Engineer: The target is a bacterial cupin type-2 domain-containing protein. Its site combines beta strands, rich in hydrophobic side chains, with loops carrying many charges.

Target sequence: MRIFTFMRPLYTYKSLAPEVKGRHMEALIVQLEVDPDKEISIHDGEEFIFVLDGIVALEIGDDKFELEPGDSVYYLSTTPHHIAAKKDKATILAVLYEG

The starting minibinder, 94 residues long: SEREERIDRLQEQLVAAVREFAAAMRRLQANGLAEEDLNAARAAKAEAKSLLEQLVDADPDNEDIRQLYIDVRAYIAFTGLPPKVQEPQFVEKN

Predicted complex (target, then binder):
Amino acid sequence: MRIFTFMRPLYTYKSLAPEVKGRHMEALIVQLEVDPDKEISIHDGEEFIFVLDGIVALEIGDDKFELEPGDSVYYLSTTPHHIAAKKDKATILAVLYEG
Amino acid sequence: SEREERIDRLQEQLVAAVREFAAAMRRLQANGLAEEDLNAARAAKAEAKSLLEQLVDADPDNEDIRQLYIDVRAYIAFTGLPPKVQEPQFVEKN
């Protein structure tokens, strides 16, 4: 029997409840970097973001936010959005609900 | 065996679905958030999640399949967050 192994991308995220089958939420620790291209994301679901370290630049539609450690935000991910570190690096807890 | 053949097929389908998901996400960004690319990403993500559940159900005590489930679920969730899509990589374990 062949078994495939997925090669995890290096050090950019960690799943916090990885073994819970059937879950509708994903809880991740994410290491953000600066994104000068400001590539926009859109996908199904709801996102809750809590800043653990660094400063986060967040755009949701036309609204712009600068988030510091301890700040949080909730948004529908079907709204065009962009999230990155304002400078250097930032760390967030991200909780994604997809239904 | 029949179970082993099913697991082999499910894994091949999973690799294809995850690669399609990544490609659709890259097109979505490149083509100005086109509805067609969003729908393709949705379908591929849903298929990948279904295949992962089927794989675990086919051999619940298989630690390698469980690890595959963990890693791929995290990948498809994470890829919805960052602005840059990372290339999914699978290697065959013998």

Analyst: That binder meets the target with three helices and a short C-terminal strand. All structures and binding outcomes here are computed, not measured.

Engineer: The first design is M25->K + Q89->N. Binder M25, in helix 1, grazes target I42, while loop residue Q89 pairs backbones with target M7. Is the change neutral for binding?

Analyst: No, it is predicted to be beneficial, and becomes the current lead. K25 hydrogen-bonds to the target's I42 backbone, and N89 keeps the pairing. The new bond may help, but neither substitution is tested alone.

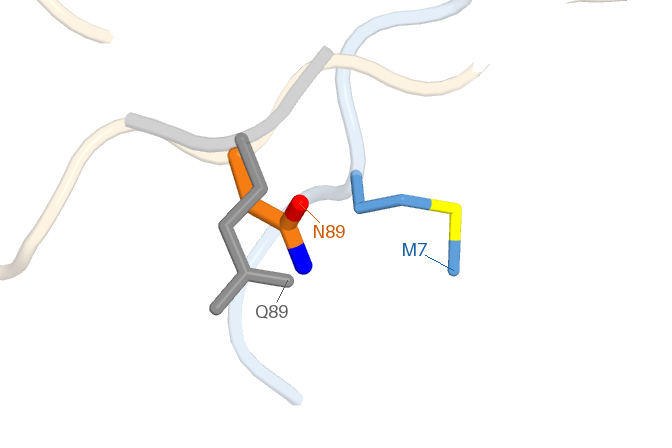
Q89->N beside target M7, with the old side chain gray, the new one orange and the target blue. Throughout, dashed lines are the polar contacts of just the one model drawn; a bond that most other predictions lack is treated as absent in the text.

Engineer: Binder F78, in helix 3, rests against target T12, Y13 and V30. What is the expected outcome of F78->Y?

Analyst: Probably diminished binding. Tyrosine touches the same residues, so those contacts don't explain the decline.

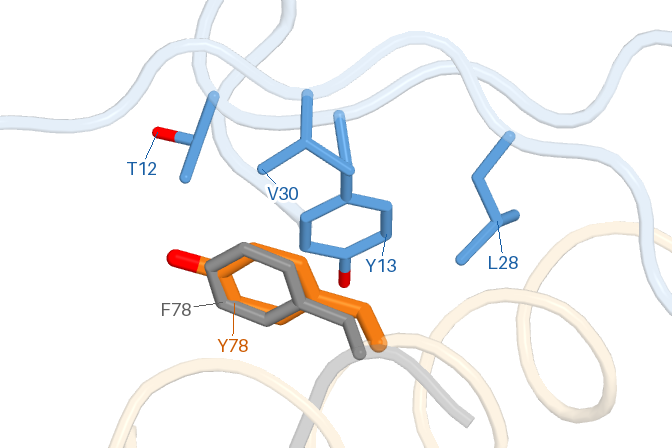
F78->Y among target T12, Y13, L28 and V30.

Engineer: Binder K49, in helix 2, forms a salt bridge with target E98. Is K49->E a downgrade from the current lead?

Analyst: Yes, a large predicted downgrade, leaving no reliable bound structure. Reversing the charge probably turns attraction into repulsion.

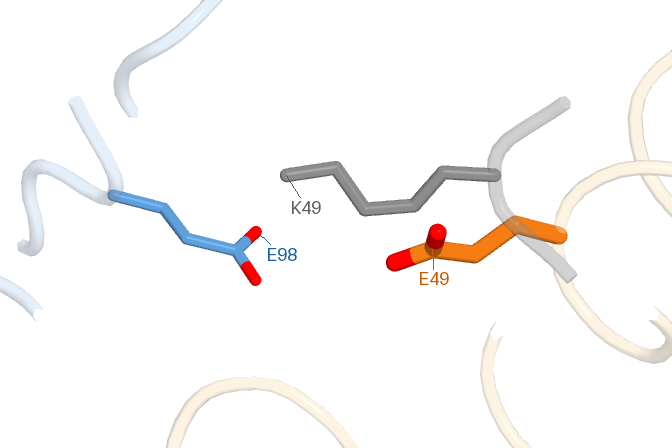
K49->E beside target E98.

Engineer: F78->K replaces the binder ring lying on target T12, Y13 and V30. Which binds more tightly, this design or the current lead?

Analyst: The lead, by a wide predicted margin. The variant cannot be placed with confidence. Lysine likely sacrifices aromatic packing and puts a charge on a greasy surface.

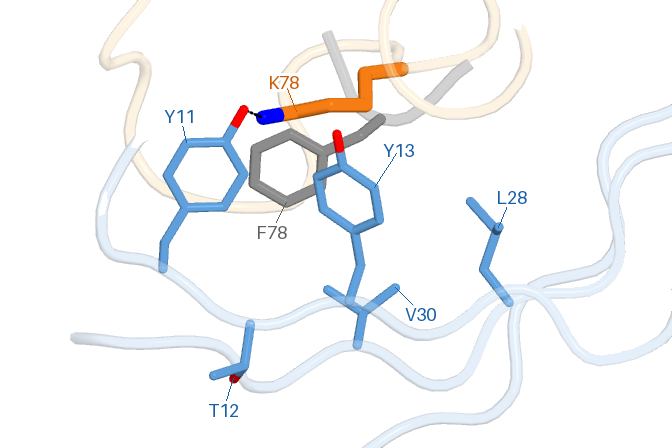
F78->K among target Y11, T12, Y13, L28 and V30.

Engineer: Binder K49 bridges to target E98, and K93, near the C-terminus, pairs backbones with target I3. Before I order K49->H + K93->E, does it hurt binding?

Analyst: Yes, predicted binding suffers. H49 only brushes target E98, and E93 loses the pairing, just grazing target R2. Either loss could be responsible.

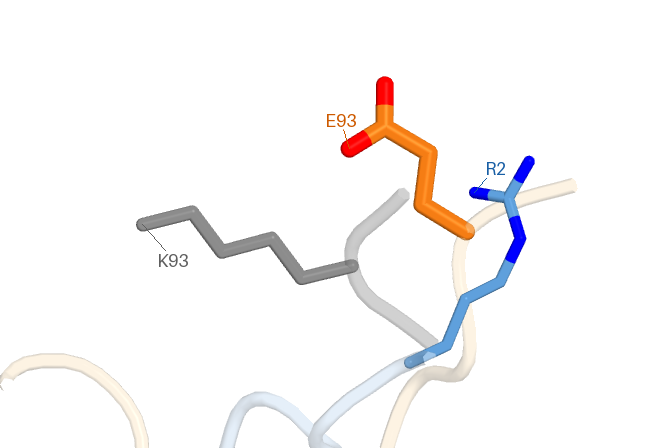
K93->E near target R2, with the old binder laid onto the new pose.

Engineer: Binder L28 in helix 1 touches target I42, R73 in helix 3 bonds to target R23's backbone and E26, and K93 pairs with target I3. Is L28->F + R73->E + K93->R neutral?

Analyst: No, it is predicted to be highly detrimental, with no dependable binding mode. Repulsion from target E26 is plausible, but the effects cannot be separated.

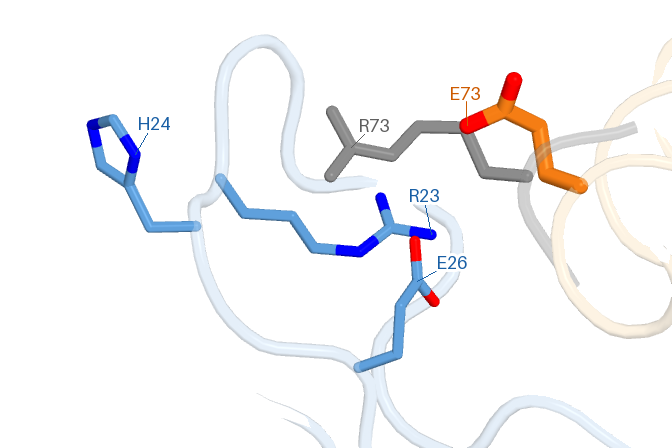
R73->E near target R23, H24 and E26.

Engineer: On the binder's strand, F90 touches target F4 and F6, while E92 touches target F4 and bridges to R2. What should I expect from F90->K + E92->R?

Analyst: Probably much weaker binding, and no convincing complex emerges. Lost aromatic packing and a positive charge facing target R2 may both contribute.

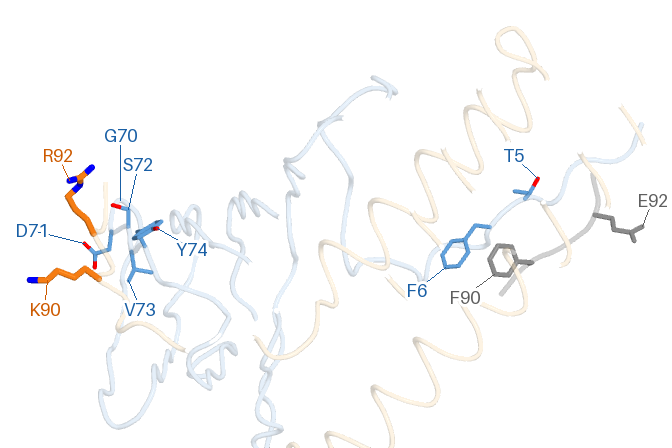
F90->K + E92->R laid onto the earlier pose, near target T5, F6 and G70 through Y74.

Engineer: In binder helix 3, R66 bridges to target E19 and D71 touches target F6. Loop residue P83 meets target D35. Should R66->N + D71->F + P83->Y count as a downgrade?

Analyst: Yes, a steep one in the prediction, with the binder's placement uncertain. Removing a salt bridge or adding bulky rings could be the cause.

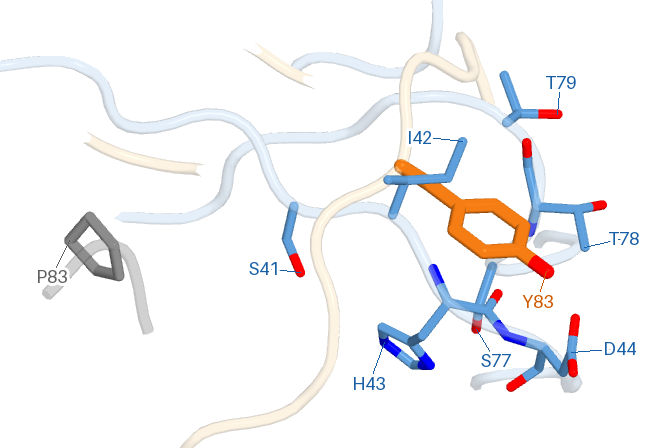
P83->Y laid onto the earlier pose, near target S41 through D44 and S77 through T79.

Engineer: Binder A74, in helix 3, sits against target Y13, and loop residue P88 against target F6. Which binds more tightly, A74->V + P88->A or the current lead?

Analyst: The lead is strongly favored computationally, and the variant has no trustworthy pose. Valine may crowd a snug spot, or losing proline may loosen the loop.

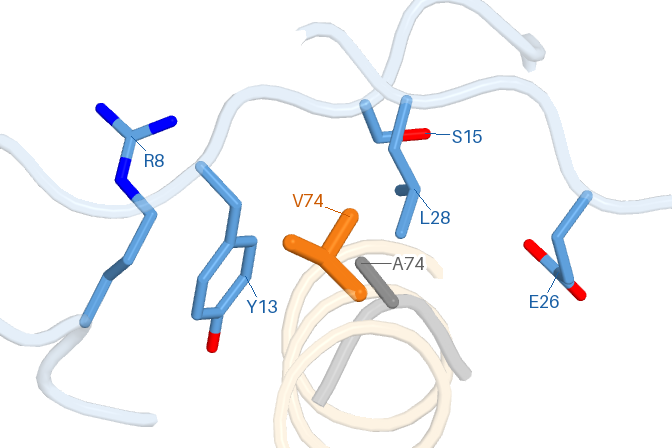
A74->V laid onto the earlier pose, near target R8, Y13, S15, E26 and L28.

Engineer: In binder helix 3, D64 and I65 touch target I3, and A74 touches target Y13. Would D64->E + I65->T + A74->N hurt binding?

Analyst: Yes, predicted binding suffers badly, with no clear docking arrangement. Both designs enlarging A74 fare poorly, suggesting limited room, although each carries other substitutions.

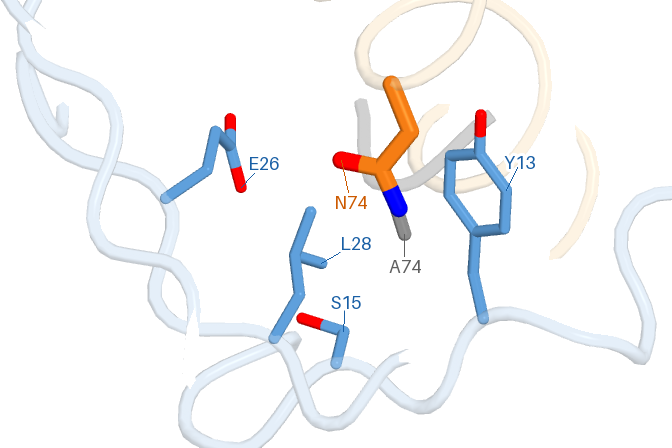
A74->N among target Y13, S15, E26 and L28.

Engineer: Binder F78 lies on target T12, Y13 and V30, and loop residue P82 has no consistent partner. Strand residue V91 pairs backbones with target T5 and touches M7. Is F78->Y + P82->T + V91->E neutral?

Analyst: No, it brings a large predicted benefit and becomes the current lead. Y78 keeps the ring's contacts, T82 grazes target S41, and E91 keeps valine's contacts while adding a hydrogen bond with target T5. Since F78->Y alone is unfavorable, the gain probably comes from the other substitutions or the combination.

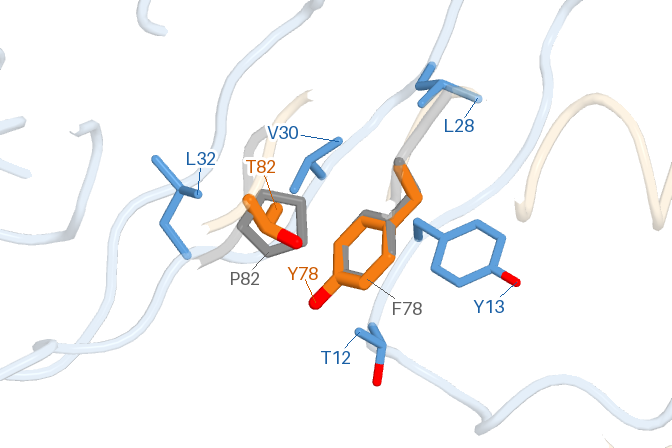
F78->Y + P82->T with target T12, Y13, L28, V30 and L32.

Engineer: Binder G80, late in helix 3, hydrogen-bonds through its backbone to target H43. What is the expected outcome of G80->D?

Analyst: Probably improved binding, making this the current lead. D80 keeps that bond and adds packing against the histidine. This, or a steadier helix, may outweigh the nearby negative charge of target E98.

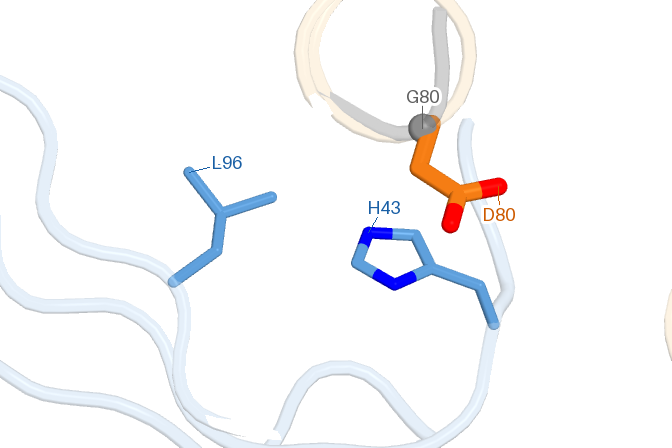
G80->D beside target H43 and L96.

Engineer: In binder helix 3, Y69 contacts target V20 and K21, R73 bonds to target R23 and E26, and Y75 touches target F6. Is Y69->R + R73->I + Y75->T a downgrade?

Analyst: Yes, a severe predicted downgrade. R69 approaches the like-charged target R23, and I73 touches target E26 without a salt bridge. These changes likely outweigh T75's retained packing and new hydrogen bond to target Y13.

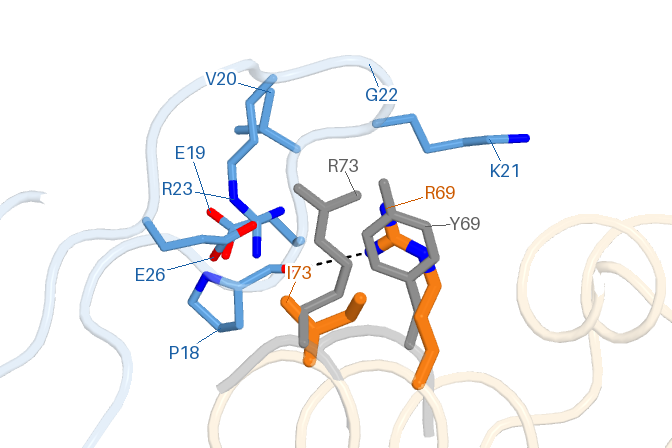
Y69->R + R73->I near target P18 through R23 and E26.

Engineer: Binder R73 bonds to target R23's backbone and bridges to E26, while loop residue K84 skims target E39. Which binds more tightly, R73->D + K84->H or the current lead?

Analyst: The lead does, as modelled. D73 bridges to target R23 but sits near the like-charged E26, and H84 touches target D35. That looks like a poor exchange, and the binder's K49 also loses its salt bridge.

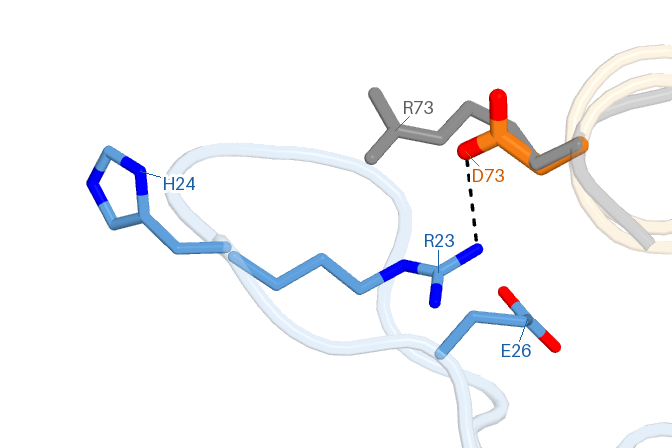
R73->D near target R23, H24 and E26.

Engineer: Binder D57, in helix 2, forms a salt bridge with target K21. Before D57->Q goes on the order sheet, does it hurt?

Analyst: Yes, binding is expected to suffer. Q57 makes no lasting target contact, suggesting that the negative charge helps hold this target loop.

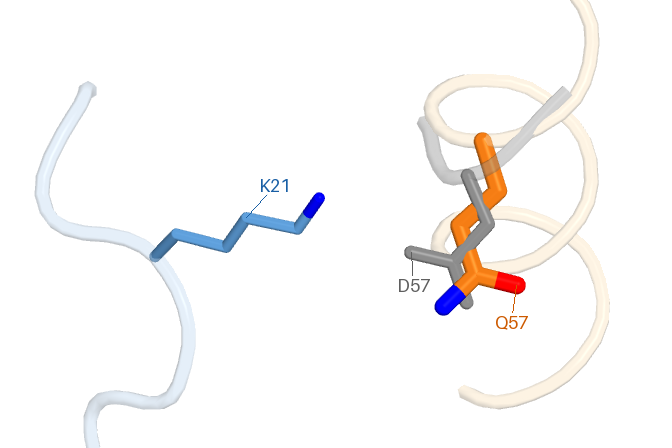
D57->Q beside target K21.

Engineer: In binder helix 2, R42 and K45 bridge to target D44 and E98, respectively. Binder D64 touches target I3. Is R42->L + K45->R + D64->A neutral?

Analyst: No, it is computed to be very detrimental. R45 keeps its bridge and A64 its contact, while L42 touches target D44 without pairing charges. That lost bridge is a likely contributor, though it is not isolated.

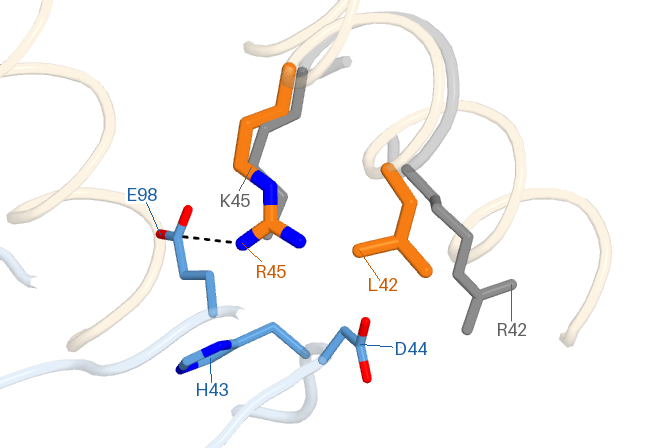
R42->L + K45->R near target H43, D44 and E98.

Engineer: Which design is best overall?

Analyst: The one carrying M25->K + F78->Y + G80->D + P82->T + Q89->N + V91->E. It is predicted to bind far better than the start, with a confidently modelled interface.

Its sequence: SEREERIDRLQEQLVAAVREFAAAKRRLQANGLAEEDLNAARAAKAEAKSLLEQLVDADPDNEDIRQLYIDVRAYIAYTDLTPKVQEPNFEEKN

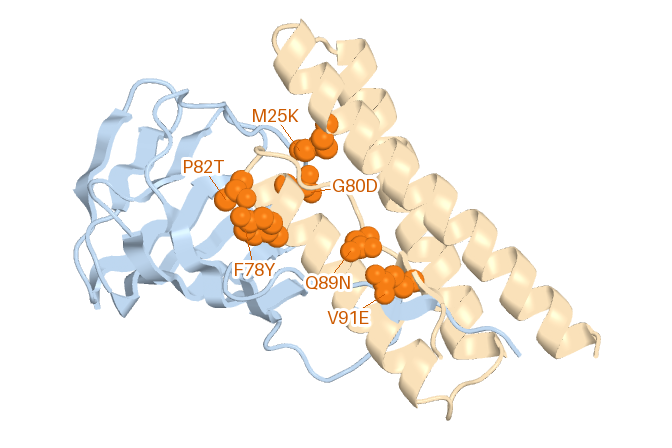
The final complex, with the target pale blue, the binder pale orange and side chains differing from the start as orange spheres.

Engineer: What does this target want from a binder?

Analyst: The predictions favor an aromatic ring at binder position 78 against target Y13 and V30, and aspartate over glycine at 80 beside target H43. They also favor complementary charges: binder K49 for target E98, and binder D57 for target K21.

Combined substitutions give more tentative support to binder R42, R73 and E92, facing target D44, E26 and R2. The same goes for a small residue at binder position 74, aromatics at 69, 75 and 90, and backbone pairing from 89, 91 and 93 to target M7, T5 and I3. That pairing survives new side chains at 89 and 91.

The predictions argue against reversing or removing those salt bridges, putting lysine in place of the interface rings and, less certainly, enlarging binder A74.